Engineer: The target is a secreted glycoprotein from Halobacteria.

Target sequence: MSHDFTRRNVLTMVAASSATALSGCGYIAGDDDDLVIANNRQEEVSVELELTSESDEELFADTVSPSPDSEATEDDVLPSSGTVTLTATVGEDLSNTESFEVNEATSLHIDIEDTIAFEKL

Starting binder sequence: PPPPGPVSMRYMRMLQRQIAKAAREAAEGGGGAAAEAAERLRRLQRKLRRFLRKIRRNNYKLLN

Structures and outcomes alike are computed here, so each result is a predicted change in binding and not a measured one. Tighter or looser binding after R to E at position 10 and Y to F at position 11?

Analyst: Looser, by a wide predicted margin, so the starting design stays the best design so far. Both residues sit on the binder's first helix. R10 forms salt bridges with the target's D111 and E113, and Y11 lies against V36, E71 and H109. With both replacements, the model no longer places the binder confidently. A likely reason is charge: E10 would put a negative group beside two acids. The pair doesn't show what F11 does alone.

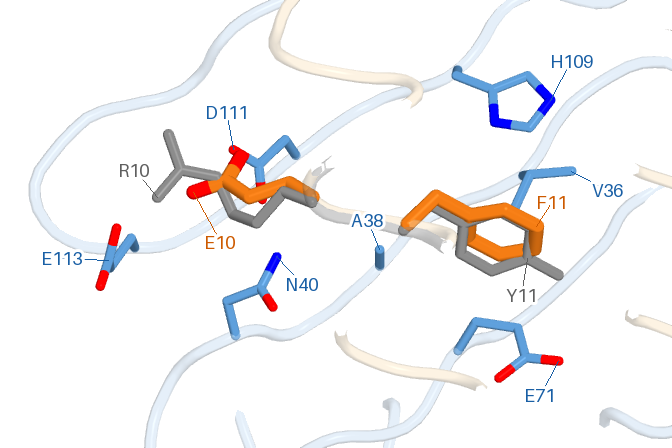
Y to F at position 11 and R to E at position 10, old side chains gray and new ones orange, near the target's E71, D111 and E113 in blue. These views use one predicted model apiece and draw its polar contacts as dashes; the text counts only contacts that most of the models share.

Engineer: Could you say whether, after P to N at position 6 and M to N at position 14, the binder attaches to the target better than before?

Analyst: No, it is predicted to attach far less well, and the candidate is dropped. P6, at the start of helix 1, only grazes the target's E119. M14, further along that helix, rests on A38, N40, D69 and S70. The candidate has no reliable predicted pose, so its new contacts can't be read. Asparagine is shorter and more polar than methionine, which probably costs nonpolar contact at position 14, though the two replacements aren't separated.

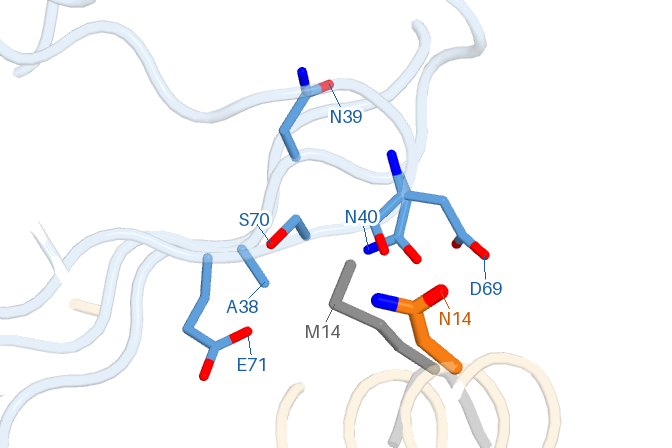
M to N at position 14, laid onto the earlier pose, with the target's A38, N40, D69 and S70.

Engineer: Had the designers chosen V to A at position 7 and R to M at position 43, would the binder have held onto the target more firmly?

Analyst: No, far less firmly, according to the prediction, and the starting design stays in place. V7, on helix 1, touches the target's H109, D111, A117 and E119, and its backbone hydrogen-bonds to E119. R43, on helix 2, has no lasting contact. The model loses confidence in how this candidate docks. Alanine's smaller side chain may fill the site around A117 less well, but the test doesn't isolate it.

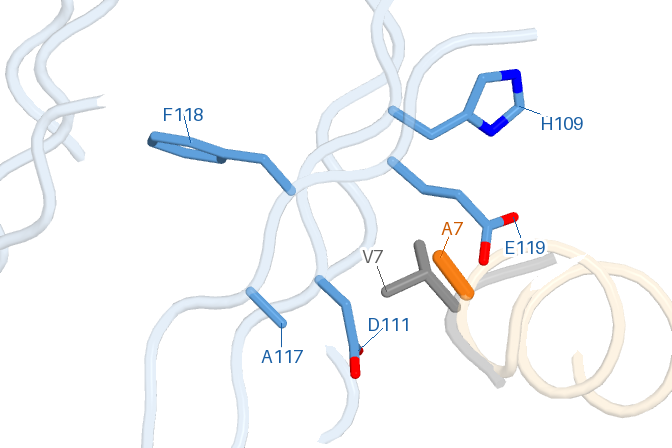
V to A at position 7, laid onto the earlier pose, with the target's H109, D111, A117 and E119.

Engineer: If G to S at position 5 and M to Y at position 14 were adopted, would they be worth keeping for binding purposes?

Analyst: No, binding is predicted to decline sharply with them, so neither is carried forward. G5, in the loop before helix 1, has only a marginal contact with the target's E119, while M14 covers A38, N40, D69 and S70. Again the predicted placement is unreliable. Tyrosine is bulkier and more rigid than methionine, so it may not fit the same space, but this candidate alone can't say which replacement does the harm.

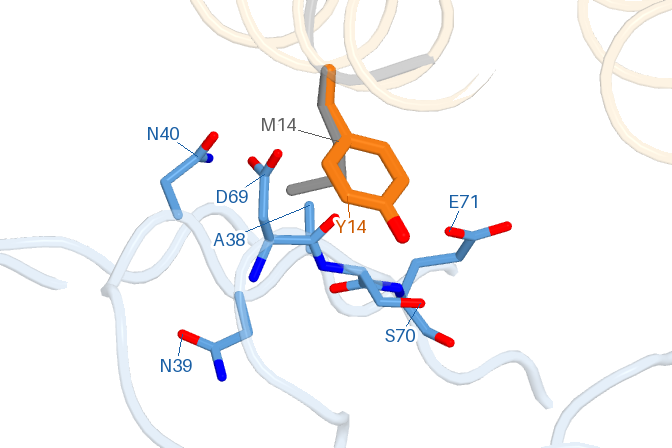
M to Y at position 14, laid onto the earlier pose, with the target's A38, N40, D69 and S70.

Engineer: With G to S at position 5 and R to K at position 50, does the binder become less sticky toward the target?

Analyst: No, it is predicted to become stickier, and this candidate becomes the best design so far. S5 now hydrogen-bonds to the target's E119. On helix 2, R50 pairs with D31, whereas K50 pairs with its neighbor D32, so a positive charge still meets an acid. The pose shifts, and V7 gives up its contacts with H109 and A117 and its backbone hydrogen bond to E119. The new bond at S5 may help offset that, but credit can't be divided between the two replacements.

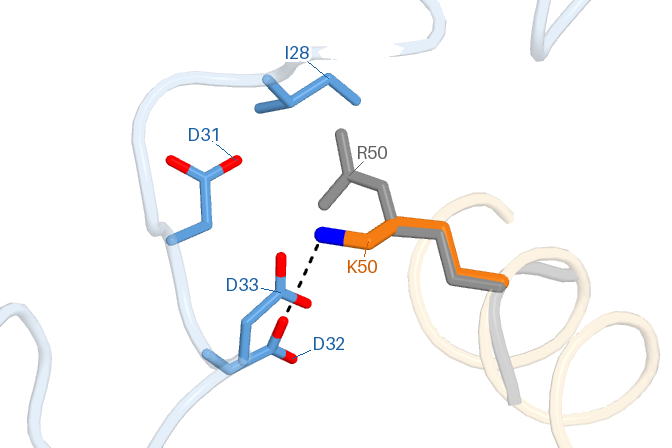
R to K at position 50, with the old binder laid onto the new pose, near the target's D31 and D32.

Engineer: Tighter or looser binding after Y to I at position 11 and Q to N at position 18?

Analyst: Looser, and by a large predicted margin, so both are left out. In the best design so far, Y11 lies on the target's V36, E71 and H109 and also hydrogen-bonds to E71. Q18, later on helix 1, uses its side chain to hydrogen-bond to the backbone of D69. The candidate has no dependable pose. Isoleucine has neither an aromatic ring nor a hydroxyl, and that may matter here, but N18 could contribute too.

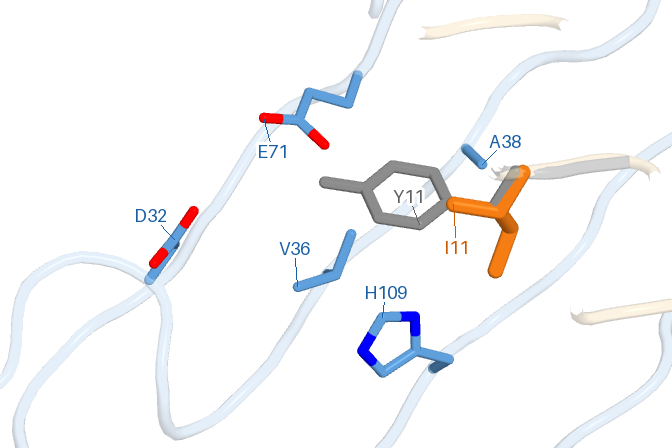
Y to I at position 11, laid onto the earlier pose, with the target's V36, E71 and H109.

Engineer: Could you tell me whether V to N at position 7 and K to T at position 61 make the binder attach better than before?

Analyst: No, the prediction is that it attaches far less well, and the best design so far is unchanged. Here the contacts can be compared. V7 touches the target's D111 and E119, while N7 keeps only D111. Position 61, in the loop after helix 2, has no steady contact either way. Elsewhere, S8 loses its backbone hydrogen bond to E119, and R10 its salt bridge with D111. A polar side chain at position 7 probably suits this partly nonpolar site poorly.

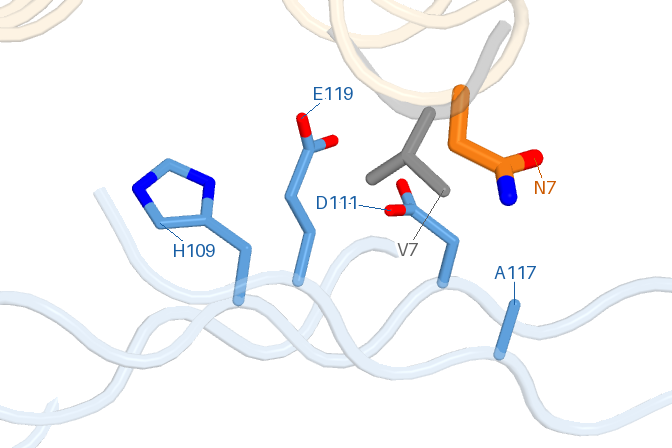
V to N at position 7, with the target's H109, D111, A117 and E119.

Engineer: Had the designers chosen M to F at position 14 and L to F at position 52, would the binder have held on more firmly?

Analyst: No, far less firmly by prediction, and the candidate isn't kept. M14 now touches the target's N39 as well as A38, N40, D69 and S70. L52, on helix 2, has no steady target contact. The model finds no trustworthy pose. The rigid ring of phenylalanine may follow this surface less well than methionine's flexible chain, though F52 could also be disturbing the binder.

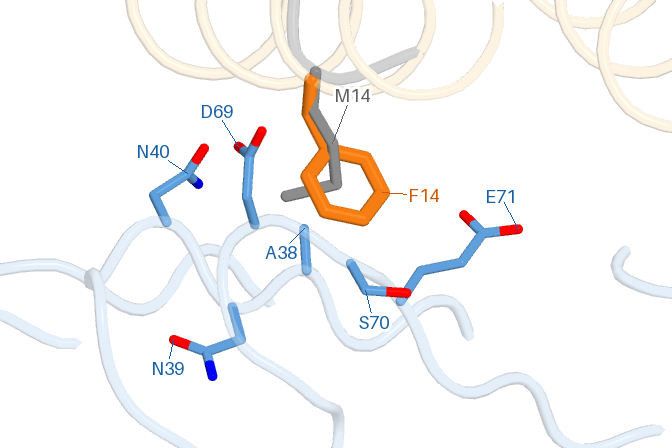
M to F at position 14, laid onto the earlier pose, with the target's A38, N39, N40, D69 and S70.

Engineer: If Q to R at position 18 were adopted, would it be worth keeping for binding purposes?

Analyst: Not especially; predicted binding barely changes, and Q18 stays. Q18 hydrogen-bonds to the backbone of the target's D69. R18 instead hydrogen-bonds to S70, lies against it, and forms a salt bridge with E71. Y11 also gains contact with A38. The new contacts probably just make up for the lost one.

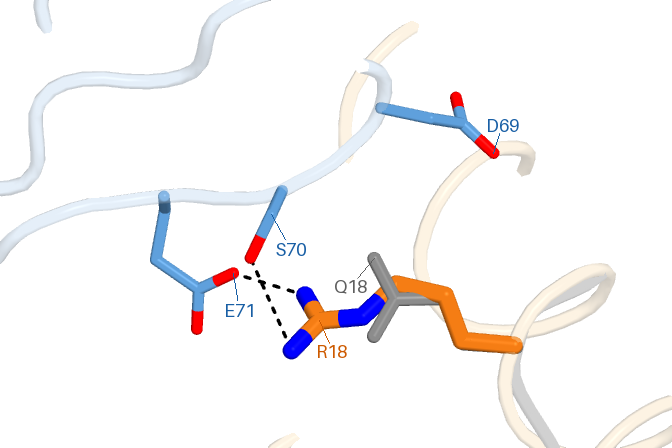
Q to R at position 18, with the old binder laid onto the new pose, near the target's D69, S70 and E71.

Engineer: With S to F at position 8, R to N at position 10, R to M at position 46 and K to H at position 47, does the binder become less sticky?

Analyst: Yes, much less sticky, the model predicts, so none of the four is carried forward. S8 hydrogen-bonds to the target's E119 through both backbone and side chain. R10 pairs with D111 and E113, R46 with D31, and K47 with E71. The new pose is too uncertain to read. Losing positive charge opposite several acids is a plausible cause, but four replacements together leave F8's own effect unknown.

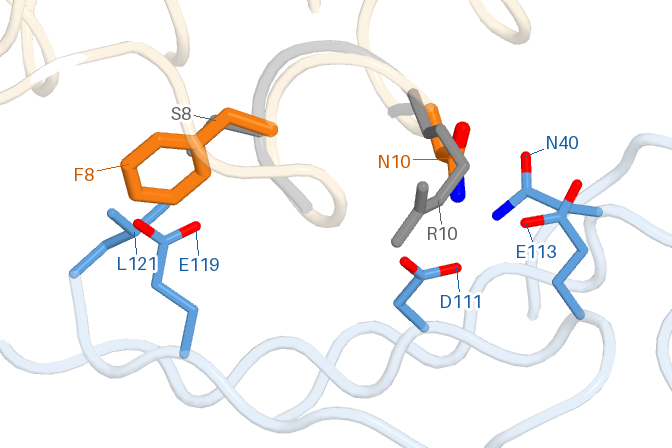
R to N at position 10 and S to F at position 8, laid onto the earlier pose, with the target's D111, E113 and E119.

Engineer: Tighter or looser binding after R to K at position 53?

Analyst: Neither, really; the prediction is about even, and R53 stays. This helix 2 residue has no steady contact with the target as arginine or as lysine. Both are positively charged, so a small effect is unsurprising. The pose does shift, for reasons the contacts don't explain.

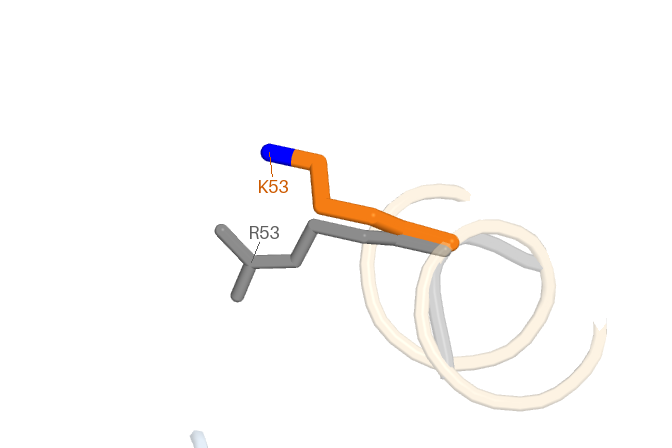
R to K at position 53, with the old binder laid onto the new pose and no target residue close enough to draw.

Engineer: Could you say whether R to E at position 10 and R to K at position 56 make the binder attach better than before?

Analyst: No, it attaches far less well in the prediction, and the best design so far stands. R10 again gives up its salt bridges with the target's D111 and E113, while R56, on helix 2, has no steady contact to lose. No clear pose emerges. Repulsion between E10 and those acids is the likelier explanation, and E10 has now fared badly with two different partners.

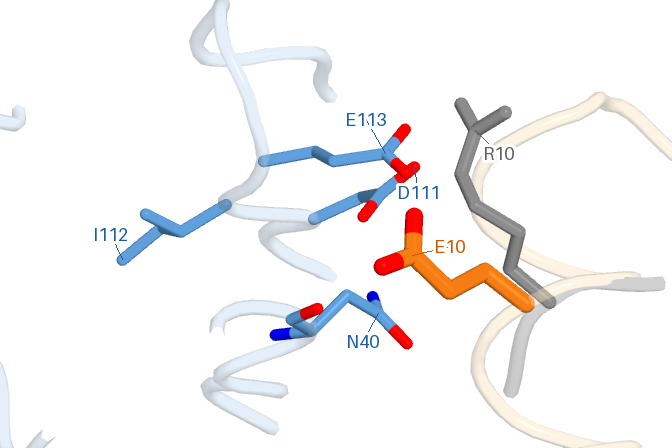
R to E at position 10, laid onto the earlier pose, with the target's N40, D111 and E113.

Engineer: Had the designers chosen V to A at position 7, Q to R at position 18, F to W at position 51 and N to D at position 58, would the binder have held on more firmly?

Analyst: No, far less firmly, the model expects, and all four are dropped. V7 touches the target's D111 and E119, F51 lies on H109 and L121, and N58 also touches L121. The model can't settle on a pose. R18 alone is nearly neutral, so suspicion falls on the other three, perhaps on the smaller A7 or the charged D58 beside L121. Nothing here separates them.

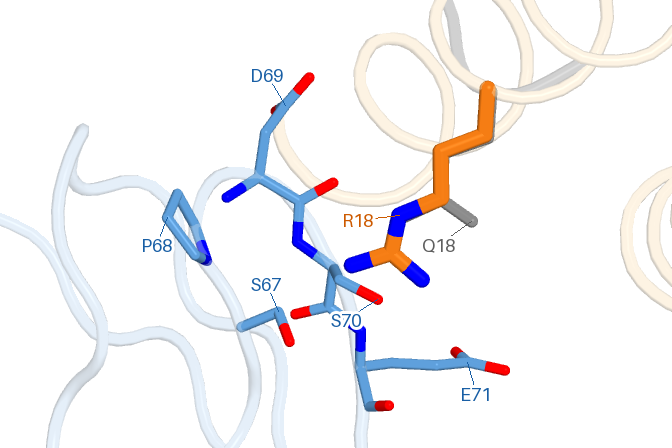
Q to R at position 18, laid onto the earlier pose, with the target's D69, S70 and E71.

Engineer: If V to L at position 7, S to R at position 8, M to L at position 14 and R to W at position 49 were adopted, would they be worth keeping?

Analyst: No, predicted binding declines greatly with them, and the best design so far stays. Yet some contacts grow: L7 adds the target's A117, and R8 forms a salt bridge with E119. L14, however, keeps only D69 and S70, losing A38, N39 and N40. W49, on helix 2, has no steady contact. Leucine's shorter reach at position 14 may contribute, but the contacts don't fully explain so large a drop.

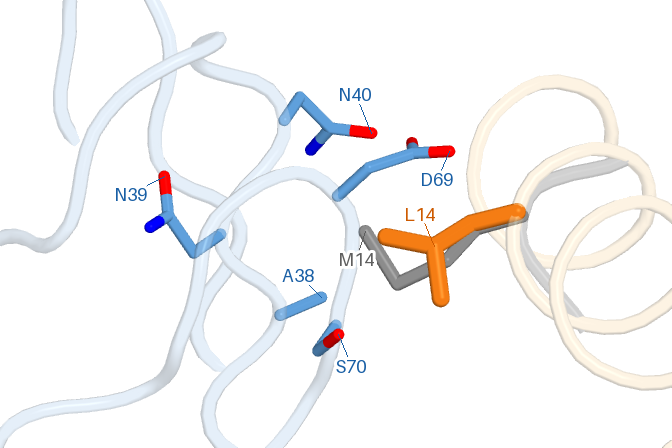
M to L at position 14, with the old binder laid onto the new pose, near the target's A38, N39, N40, D69 and S70.

Engineer: With S to L at position 8, does the binder become less sticky toward the target?

Analyst: No, it becomes stickier by prediction, and L8 joins the best design so far. S8 makes two hydrogen bonds to the target's E119. L8 gives those up and instead lies against H109, E119 and L121. S5 now touches E119, and Y60, in the loop after helix 2, touches L121. Because this is a single replacement, the gain belongs to it, probably through added nonpolar contact around L121.

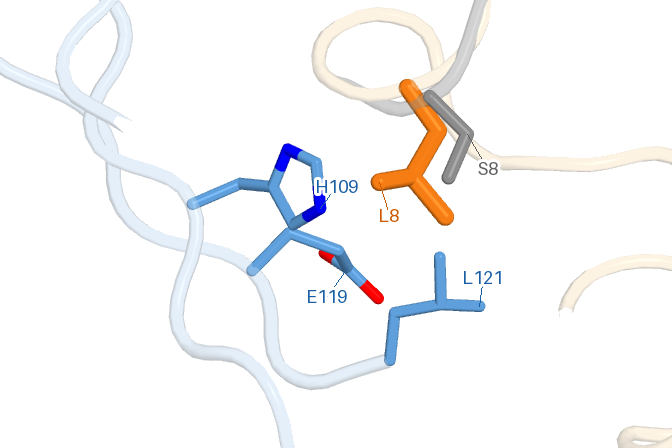
S to L at position 8, with the old binder laid onto the new pose, near the target's H109, E119 and L121.

Engineer: Tighter or looser binding after P to L at position 4, Q to R at position 18, N to V at position 58 and L to P at position 63?

Analyst: Tighter, the model predicts, and all four are carried into the best design so far. R18 again bonds to the target's S70 and pairs with E71. V58 keeps N58's contact with L121, now with a nonpolar side chain that should suit it. Positions 4 and 63, near the chain's ends, touch nothing steadily. M14 trades N40 for E71, and Y60 gains a hydrogen bond to E119. The credit belongs to the group.

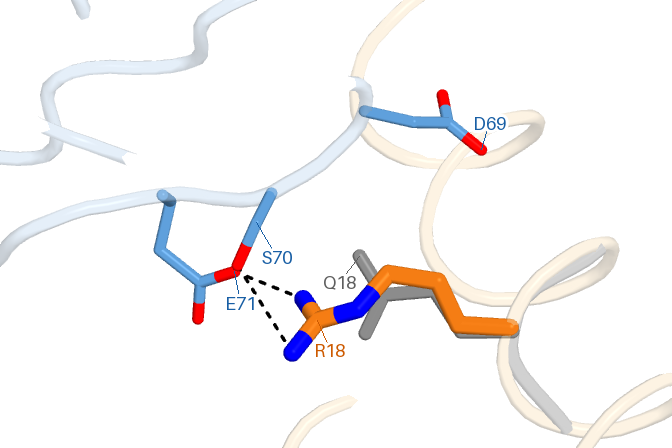
Q to R at position 18, with the old binder laid onto the new pose, near the target's D69, S70 and E71.

Engineer: Could you tell me whether Y to Q at position 60 makes the binder attach better than before?

Analyst: No, it is predicted to attach less well, so Y60 stays. Y60 hydrogen-bonds to the target's E119 and lies on L121; Q60 has no steady contact. M14 and R18 also lose their contacts with E71. As the only replacement, Q60 accounts for the decline, probably because it lacks tyrosine's large aromatic side chain.

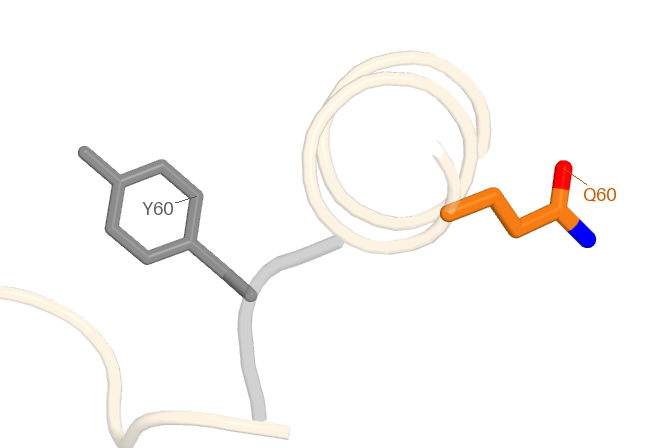
Y to Q at position 60, with the old binder laid onto the new pose and no target residue close enough to draw.

Engineer: Which design finishes as the best overall?

Analyst: The one carrying L4, S5, L8, R18, K50, V58 and P63. It is predicted to bind far better than the starting design.

Final binder sequence: PPPLSPVLMRYMRMLQRRIAKAAREAAEGGGGAAAEAAERLRRLQRKLRKFLRKIRRVNYKLPN

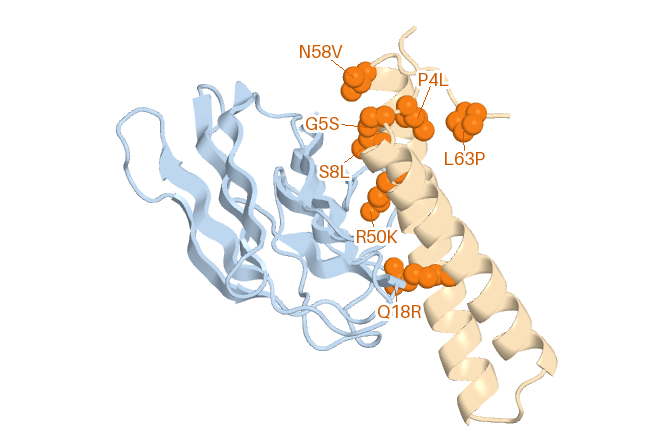
The whole final complex, target pale blue and binder pale orange, with side chains that differ from the start as orange spheres.

Engineer: What does this target want from a binder?

Analyst: The predictions favor a helix that puts nonpolar and positive side chains on an acidic surface with a few nonpolar patches. Position 10 appears to need a positive charge facing the target's D111 and E113; glutamate and asparagine both fare badly, though always alongside other replacements. Positive residues at 17, 18, 47 and 50 also meet acids, but R18 adds little alone.

Position 14 favors methionine: asparagine, tyrosine, phenylalanine and leucine all appear in much weaker candidates, never tested alone. Position 7 favors valine over alanine, asparagine or leucine, with the same doubt. At position 11, keep tyrosine, since phenylalanine and isoleucine appear only in failing combinations.

Around the target's L121, the evidence is cleaner. Leucine at position 8 helps by itself, and losing tyrosine at position 60 hurts by itself. F51 and V58 support the same patch. The main things to avoid are negative charge near D111 and E113, and trading away the side chains that cover L121.